Side-chain swaps in an antibody Fv directed at ribonuclease T1

The surface of ribonuclease T1 covered by this antibody Fv comprises the end of a helix, the glycine-rich loop that follows it, neighbouring loops and a tyrosine on a strand. It offers amide side chains, exposed backbone and a lysine.

Target sequence: MQFTALFLSLVAVASAAPTELLSRDATTCGTVYYSASQVDSASQAACQYVQNGGTAGGSTYPHKYNNYEGFDFPVNGPYYEFPIKSGGAYTGGSPGADRVVINGNCDEAGVITHRGASGNNFVGCSGTS

Starting Fv: VH: QVQLQESGPGLVAPSQSLSITCTVSGFSLTSFNVNWVRQPPGKGLEWLGMIKTDGSTKYNSALKSRLSISKDNSKSQVFLKMNSLHTDDTARYYCARNFVYALRYWGQGTTVTVSS VL: DIVLTQSPASLSASVGETVTITCRASGNINEKLAWYQQKQGKSPQLLVYYAEYLLDGVPSRFSGSGSGTQYSLKINSLQPDDFGSYYCQHSRGQTITFGGGTKLEIK

Structure prediction before any mutation:
Amino acid sequence: MQFTALFLSLVAVASAAPTELLSRDATTCGTVYYSASQVDSASQAACQYVQNGGTAGGSTYPHKYNNYEGFDFPVNGPYYEFPIKSGGAYTGGSPGADRVVINGNCDEAGVITHRGASGNNFVGCSGTS
Amino acid sequence: QVQLQESGPGLVAPSQSLSITCTVSGFSLTSFNVNWVRQPPGKGLEWLGMIKTDGSTKYNSALKSRLSISKDNSKSQVFLKMNSLHTDDTARYYCARNFVYALRYWGQGTTVTVSS
Amino acid sequence: DIVLTQSPASLSASVGETVTITCRASGNINEKLAWYQQKQGKSPQLLVYYAEYLLDGVPSRFSGSGSGTQYSLKINSLQPDDFGSYYCQHSRGQTITFGGGTKLEIK
């Protein structure tokens, strides 16, 4: 039994471990940068609300996103949109312009924004087309 | 991997109290709400209530006066208590976890018979 | 409170037939409707969520549809494993209501 094998086994703790977060790339929405960990944190918060049938604070988020804009998401729906903010996970209040999109299984579909879009429409942040 | 298991008394006398424990694994009670549902023999499903991640509860309004749901996050256990039992409370009792406005993961249920 | 009226209460059909079960809500439920199958002596099994989305592993001969107050579960090309009871379910304000059920029996 090698020290290296024991070290790797200890890093992969399985018992009662939390659900593995889906790792995502960093993205830029207009001029606003979000790190991979900010995207993952917003997606995880969205996931808990979607799975439990709730919303953040008194907001309407998350809610179903119909994809009328026709983004080519790598995962199937139904999709849900949830605000992403630079200052930490969204808990209510003004949603801002930027959203993570997840599905019912909490897979990340993409990141979208009102920045540079007309009206209430969305365009993709970097990596979402 | 997500599992729920109910443990209850089997037979209980009328006017007494029912206590059922739901033990969960594969998820944390700080992350997901848990619901209680019952099914009388030969009848349909009846939602009893839920406990949310923050410990707050919601109950079926028809049964609210007799129900109490609590949990112990560290033991991965959810508790159902129902007071003032009637023979009409004879049912199979399930716990179930939320999934997108639905209940994806169910325990096997435990049968409770309320009889003299 | 939302009331779900499920019909028919019972249904007899042969293997290979197509059947439709309906669920009517007393008010708009915004597609937050699920369908369950329950075989004798077993726990309910989720088939469809959010009115139309099949849970992974559910055969494609099952389909859900509807909006507003009117919802349906369709089973194409009925198989022996499809016999049992079916329930619709709604969640509003995190409270849950079930329909009365439909017993699907082999003819």

Numbering is sequential along each chain and follows no antibody scheme. Binder residues always carry VH or VL, and unprefixed residues belong to the target. Initially, CDR-H1 and CDR-H3 gather around Q51, N52 and G53, while VL tyrosines lie against K64, P78 and Y80. All structures and effects on binding reported here come from computation, and none from experiment.

(1) VH R97D, VH Y101S and VL Y49M replace an arginine that hydrogen-bonds to Q51 and tyrosines that rest on G53 and P78, respectively. Predicted affinity decreases sharply, and the starting design remains the running best. No reliable pose emerges. Reversing a charge while removing two rings probably strips away too much, although the individual effects cannot be separated.

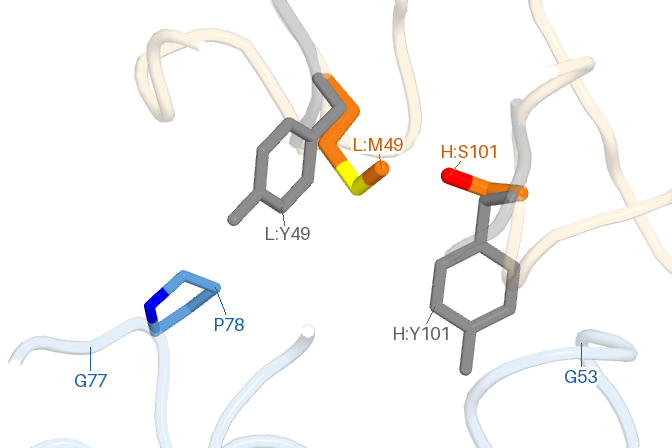
VL Y49M and VH Y101S overlaid on the earlier pose near G53, G77 and P78, with old side chains gray, new ones orange and target residues blue. Here and below, any dashes link polar atoms that lie close in one sampled model; the description keeps to bonds found in a majority of the models.

(2) VL N30D alters a CDR-L1 residue with no stable target contact. Predicted affinity increases, and the variant becomes the running best. The aspartate makes no lasting contact either, but its neighbour VL E31 gains a salt bridge with K64. The added negative charge may favor this loop's approach to the lysine.

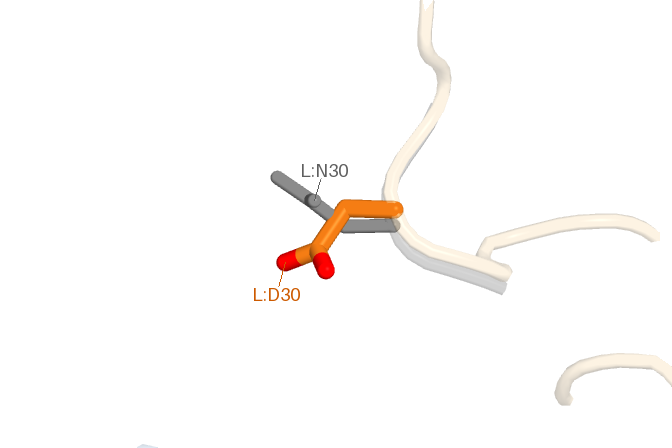
VL N30D, with the old binder overlaid on the new pose and no target residue near enough to draw.

(3) VH F32Y adds a hydroxyl to a ring lying against Q51, and VL D56H replaces a CDR-L2 aspartate that grazes N105. The variant is inferior by the score and is dropped. The tyrosine still meets Q51, whereas the histidine finds no steady partner. Either the hydroxyl or the lost charge could be responsible.

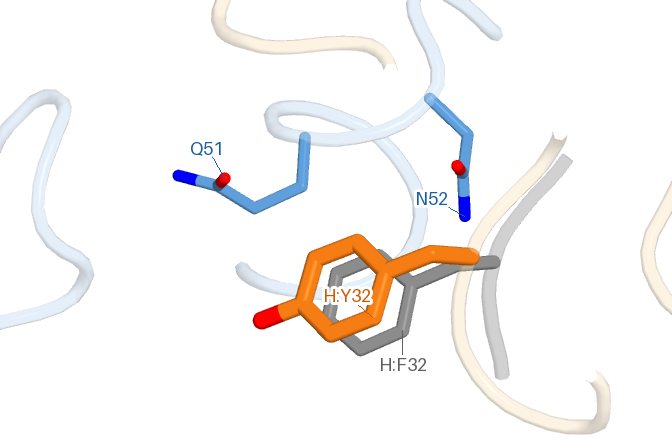
VH F32Y beside Q51 and N52.

(4) VH N98F enlarges a CDR-H3 residue touching N52, while VL S91N and VL I96F change CDR-L3 positions without persistent contacts. The combination is expected to reduce affinity greatly and is set aside. The Fv cannot be placed with confidence, perhaps because the surrounding loops do not accommodate the added bulk.

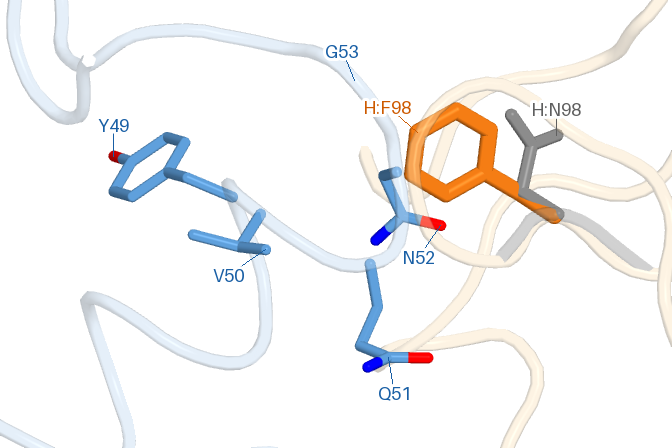
VH N98F overlaid on the earlier pose, near the target stretch from Y49 to G53.

(5) VH F32Q, VH Y101F and VH R104Y change residues that respectively contact Q51, rest on G53 and brush N105. This variant is far inferior by the score, so the running best stands. It has no dependable pose. Losing the ring against Q51 is one plausible cause, but no swap is isolated.

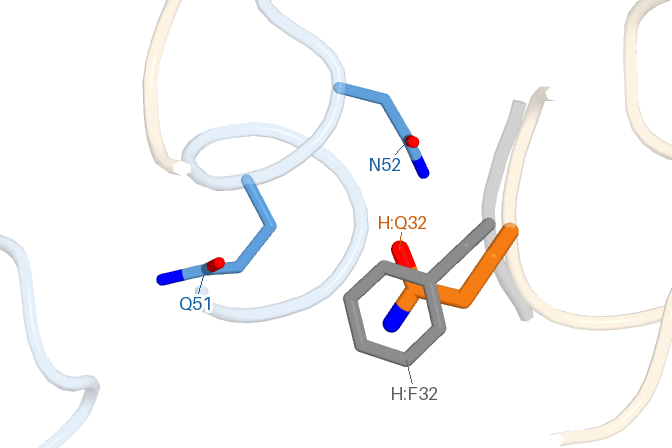
VH F32Q superimposed on the earlier pose beside Q51 and N52.

(6) VH S31N and VH F32Y alter adjacent CDR-H1 residues, the first bonded through its backbone to N52 and the second lying against Q51. Predicted affinity is essentially unchanged, and neither swap is kept. Both contacts persist, and the asparagine also touches and hydrogen-bonds to Q48. Such a peripheral bond may only repay the cost of displacing water.

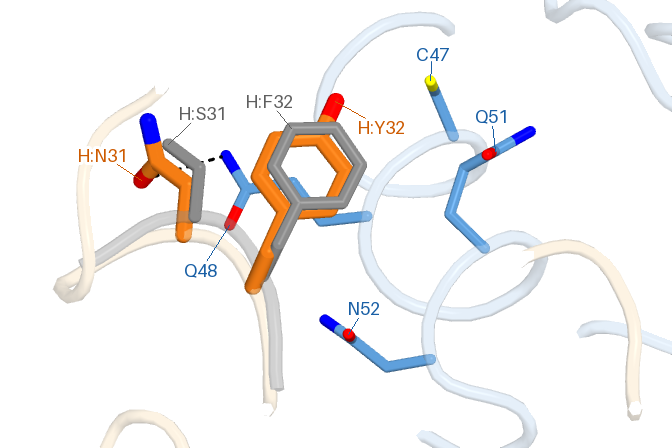
VH S31N and VH F32Y with C47, Q48, Q51 and N52.

(7) VH N98F alone replaces the asparagine that touches N52. Predicted affinity decreases steeply, leaving the running best unchanged. No trustworthy pose is found. In this background the single swap suffices to disrupt the model, possibly because the ring does not fit the existing docking geometry.

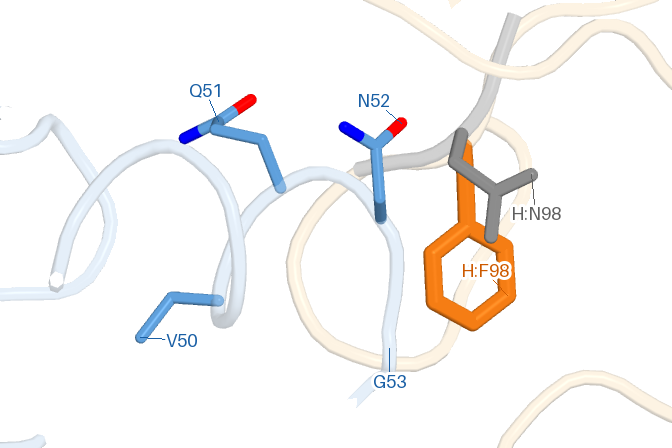
VH N98F near V50, Q51, N52 and G53.

(8) VH Y101R replaces the ring on G53, and VL Y49F removes the hydroxyl of a framework tyrosine against P78. The pair is far inferior by the score and is discarded. The binding mode is uncertain. A flexible cation is probably a poor substitute for a flat ring over glycine, though the VL swap may contribute.

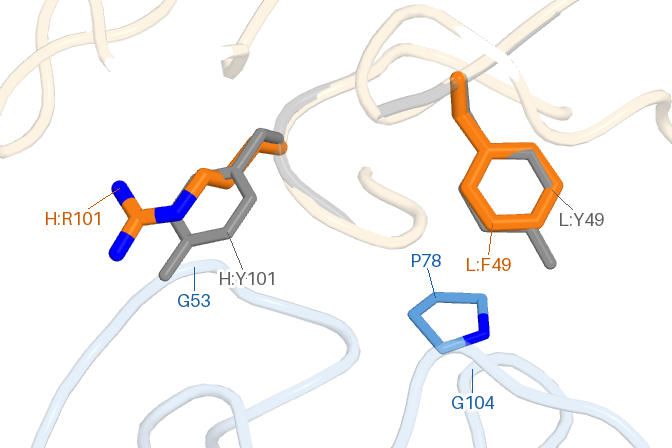
VH Y101R and VL Y49F overlaid on the earlier pose with G53, P78 and G104.

(9) VH F99Q, VH R104G and VL Y53K come together. The phenylalanine contacts Q51 and G104 and shares a backbone hydrogen bond with Q51, the arginine skims N105, and the tyrosine covers G77 and P78. The swaps are expected to reduce affinity substantially and are not retained. No convincing pose remains, plausibly because both chains lose aromatic packing while glycine loosens CDR-H3.

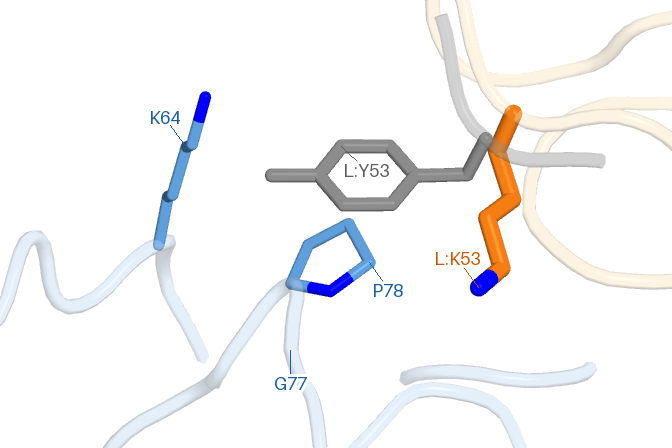
VL Y53K near K64, G77 and P78.

(10) VH N33L and VH R97P replace residues hydrogen-bonded to N52 and Q51, respectively. Predicted affinity decreases markedly, and the running best holds. The complex cannot be modelled reliably. Neither new side chain can hydrogen-bond, and proline may also distort the base of CDR-H3.

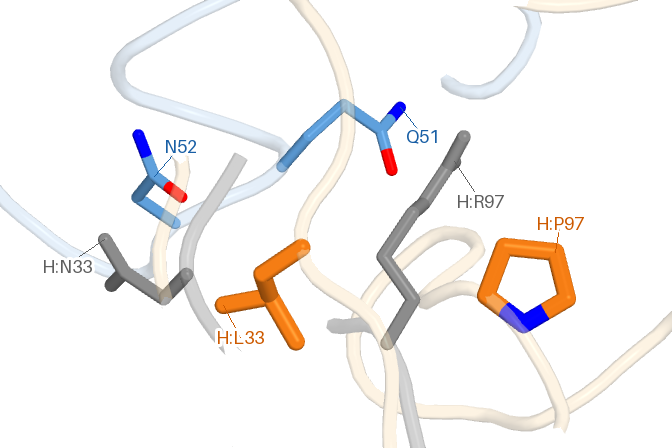
VH N33L and VH R97P with Q51 and N52.

(11) VL Y53Q exchanges the CDR-L2 ring covering G77 and P78 for an amide. By the score the variant is inferior, and it is not kept. Glutamine reaches only P78, and VL Y49 loses its contact with that proline, although VH V100 gains one with V50. A broad aromatic face seems better suited to this glycine-proline surface.

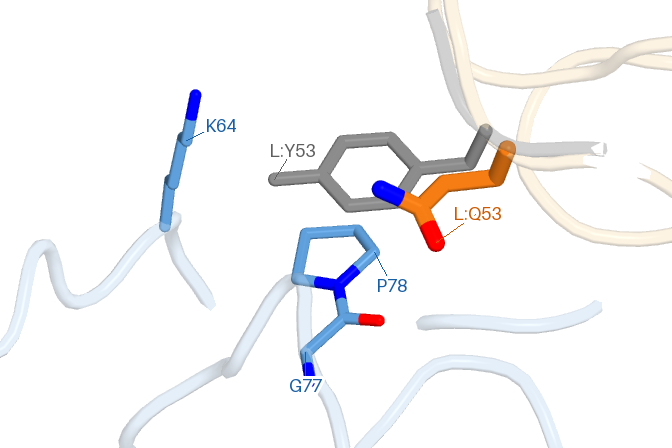
VL Y53Q beside K64, G77 and P78.

(12) VH N98F, at the position touching N52, is paired with VL K32R, which replaces a CDR-L1 lysine lacking stable contacts. Predicted affinity increases greatly, and both swaps enter the running best. The pose shifts: the arginine hydrogen-bonds to the backbone of T60 and P62, and the phenylalanine spreads over Q51, N52 and G53. VH V100 and VH Y101 gain main-chain hydrogen bonds with V50, while VH F99 loses its packing against Q51, VL Y49 against P78 and VL Y53 against G77. Since VH N98F alone fares badly, the branched guanidinium group may anchor an orientation in which the ring fits. VL K32R is not tested alone, so its share is unknown.

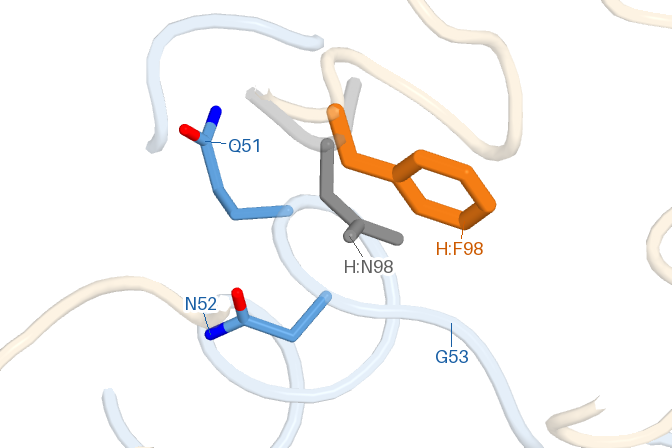
VH N98F with Q51, N52 and G53, the old binder overlaid on the new pose.

(13) VH F99D replaces a ring on G104, VL E31D shortens the salt-bridge partner of K64, and VL Y50S removes a tyrosine that lies against K64 and Y80 and bonds to the K64 backbone. The variant is far inferior by the score and is rejected. The salt bridge survives in a shifted pose, and the serine touches P78 and bonds to Y80, but VH D99 only grazes the target and VH F98 loses Q51. The new contacts apparently cannot compensate for two lost rings.

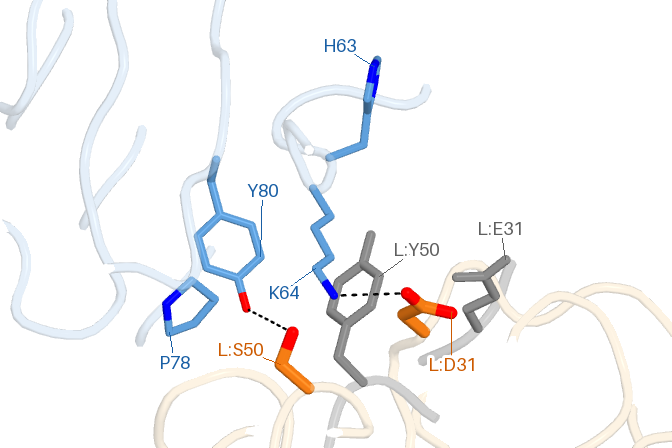
VL Y50S and VL E31D with H63, K64, P78 and Y80.

(14) VH F32M changes a ring on Q51, VH F98W enlarges the one spanning Q51 to G53, and VL R92K replaces an arginine hydrogen-bonded to T55. Together they are expected to reduce affinity strongly, and none is carried forward. Methionine and tryptophan keep their predecessors' partners, and the indole bonds to the V50 backbone. Although other hydrogen bonds also appear, the T55 bond, the VH Y101 backbone bond to V50 and CDR-H3 packing against G104 vanish. The larger ring may displace its loop, and lysine may lack arginine's reach.

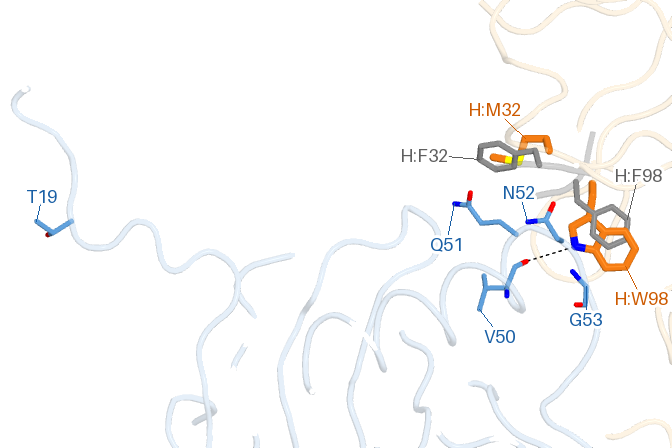
VH F98W and VH F32M near V50, Q51, N52 and G53.

(15) VL L55A in CDR-L2 joins VL S91N and VL I96F in CDR-L3, all at positions without steady target contacts. The variant is superior by the score and becomes the running best. Of the new residues, only VL F96 brushes the target, at N52. VH F99 trades G104 for Q51, VH Y101 takes over from VH V100 against Y80, and VH F32 leaves Q51. The benefit is probably indirect, through loop repacking, and cannot be assigned to one swap.

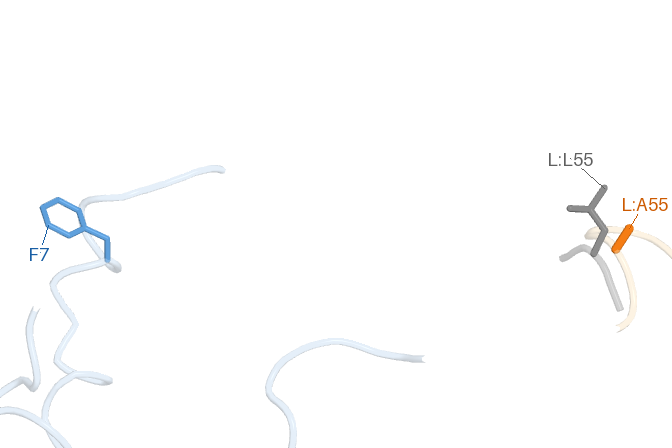
VL L55A with target residue F7.

This variant is the overall best, with a predicted affinity far above that of the start. It carries VH N98F and VL N30D, VL K32R, VL L55A, VL S91N and VL I96F.

Final Fv: VH: QVQLQESGPGLVAPSQSLSITCTVSGFSLTSFNVNWVRQPPGKGLEWLGMIKTDGSTKYNSALKSRLSISKDNSKSQVFLKMNSLHTDDTARYYCARFFVYALRYWGQGTTVTVSS VL: DIVLTQSPASLSASVGETVTITCRASGNIDERLAWYQQKQGKSPQLLVYYAEYLADGVPSRFSGSGSGTQYSLKINSLQPDDFGSYYCQHNRGQTFTFGGGTKLEIK

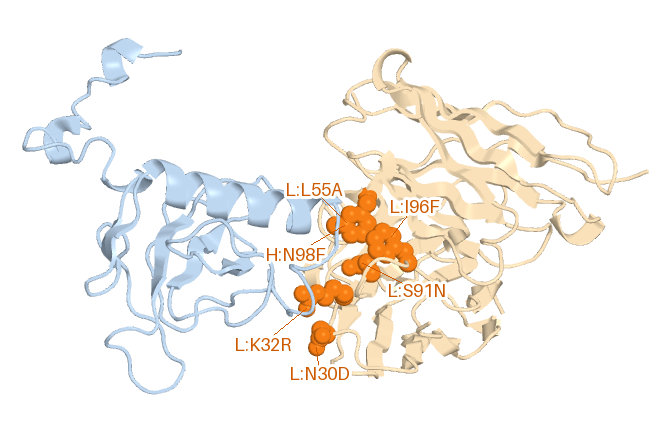
The final complex, with the target pale blue, the binder pale orange and side chains that differ from the start as orange spheres.

The predictions favor a binder that encloses the segment from V50 to G53 with nonpolar side chains and backbone hydrogen bonds. VH F98, VH F99, VH V100 and VH Y101 supply the packing, VH V100 pairs with the target's main chain, and VH S31 and VH N33 hold N52. Phenylalanine at VH 98 is favored only alongside VL R32, which bonds to the backbone of T60 and P62. Around K64 the models prefer acidic residues, with VL E31 and VL E52 forming salt bridges and VL D30 nearby. They also prefer tyrosines at VL 50 and VL 53 to cover K64, Y80 and P78. Variants that trade these interface rings for small or polar side chains are disfavored, as are the tested combinations that put tryptophan at VH 98 or replace VH R97, and an extra hydrogen bond does not by itself ensure higher predicted affinity.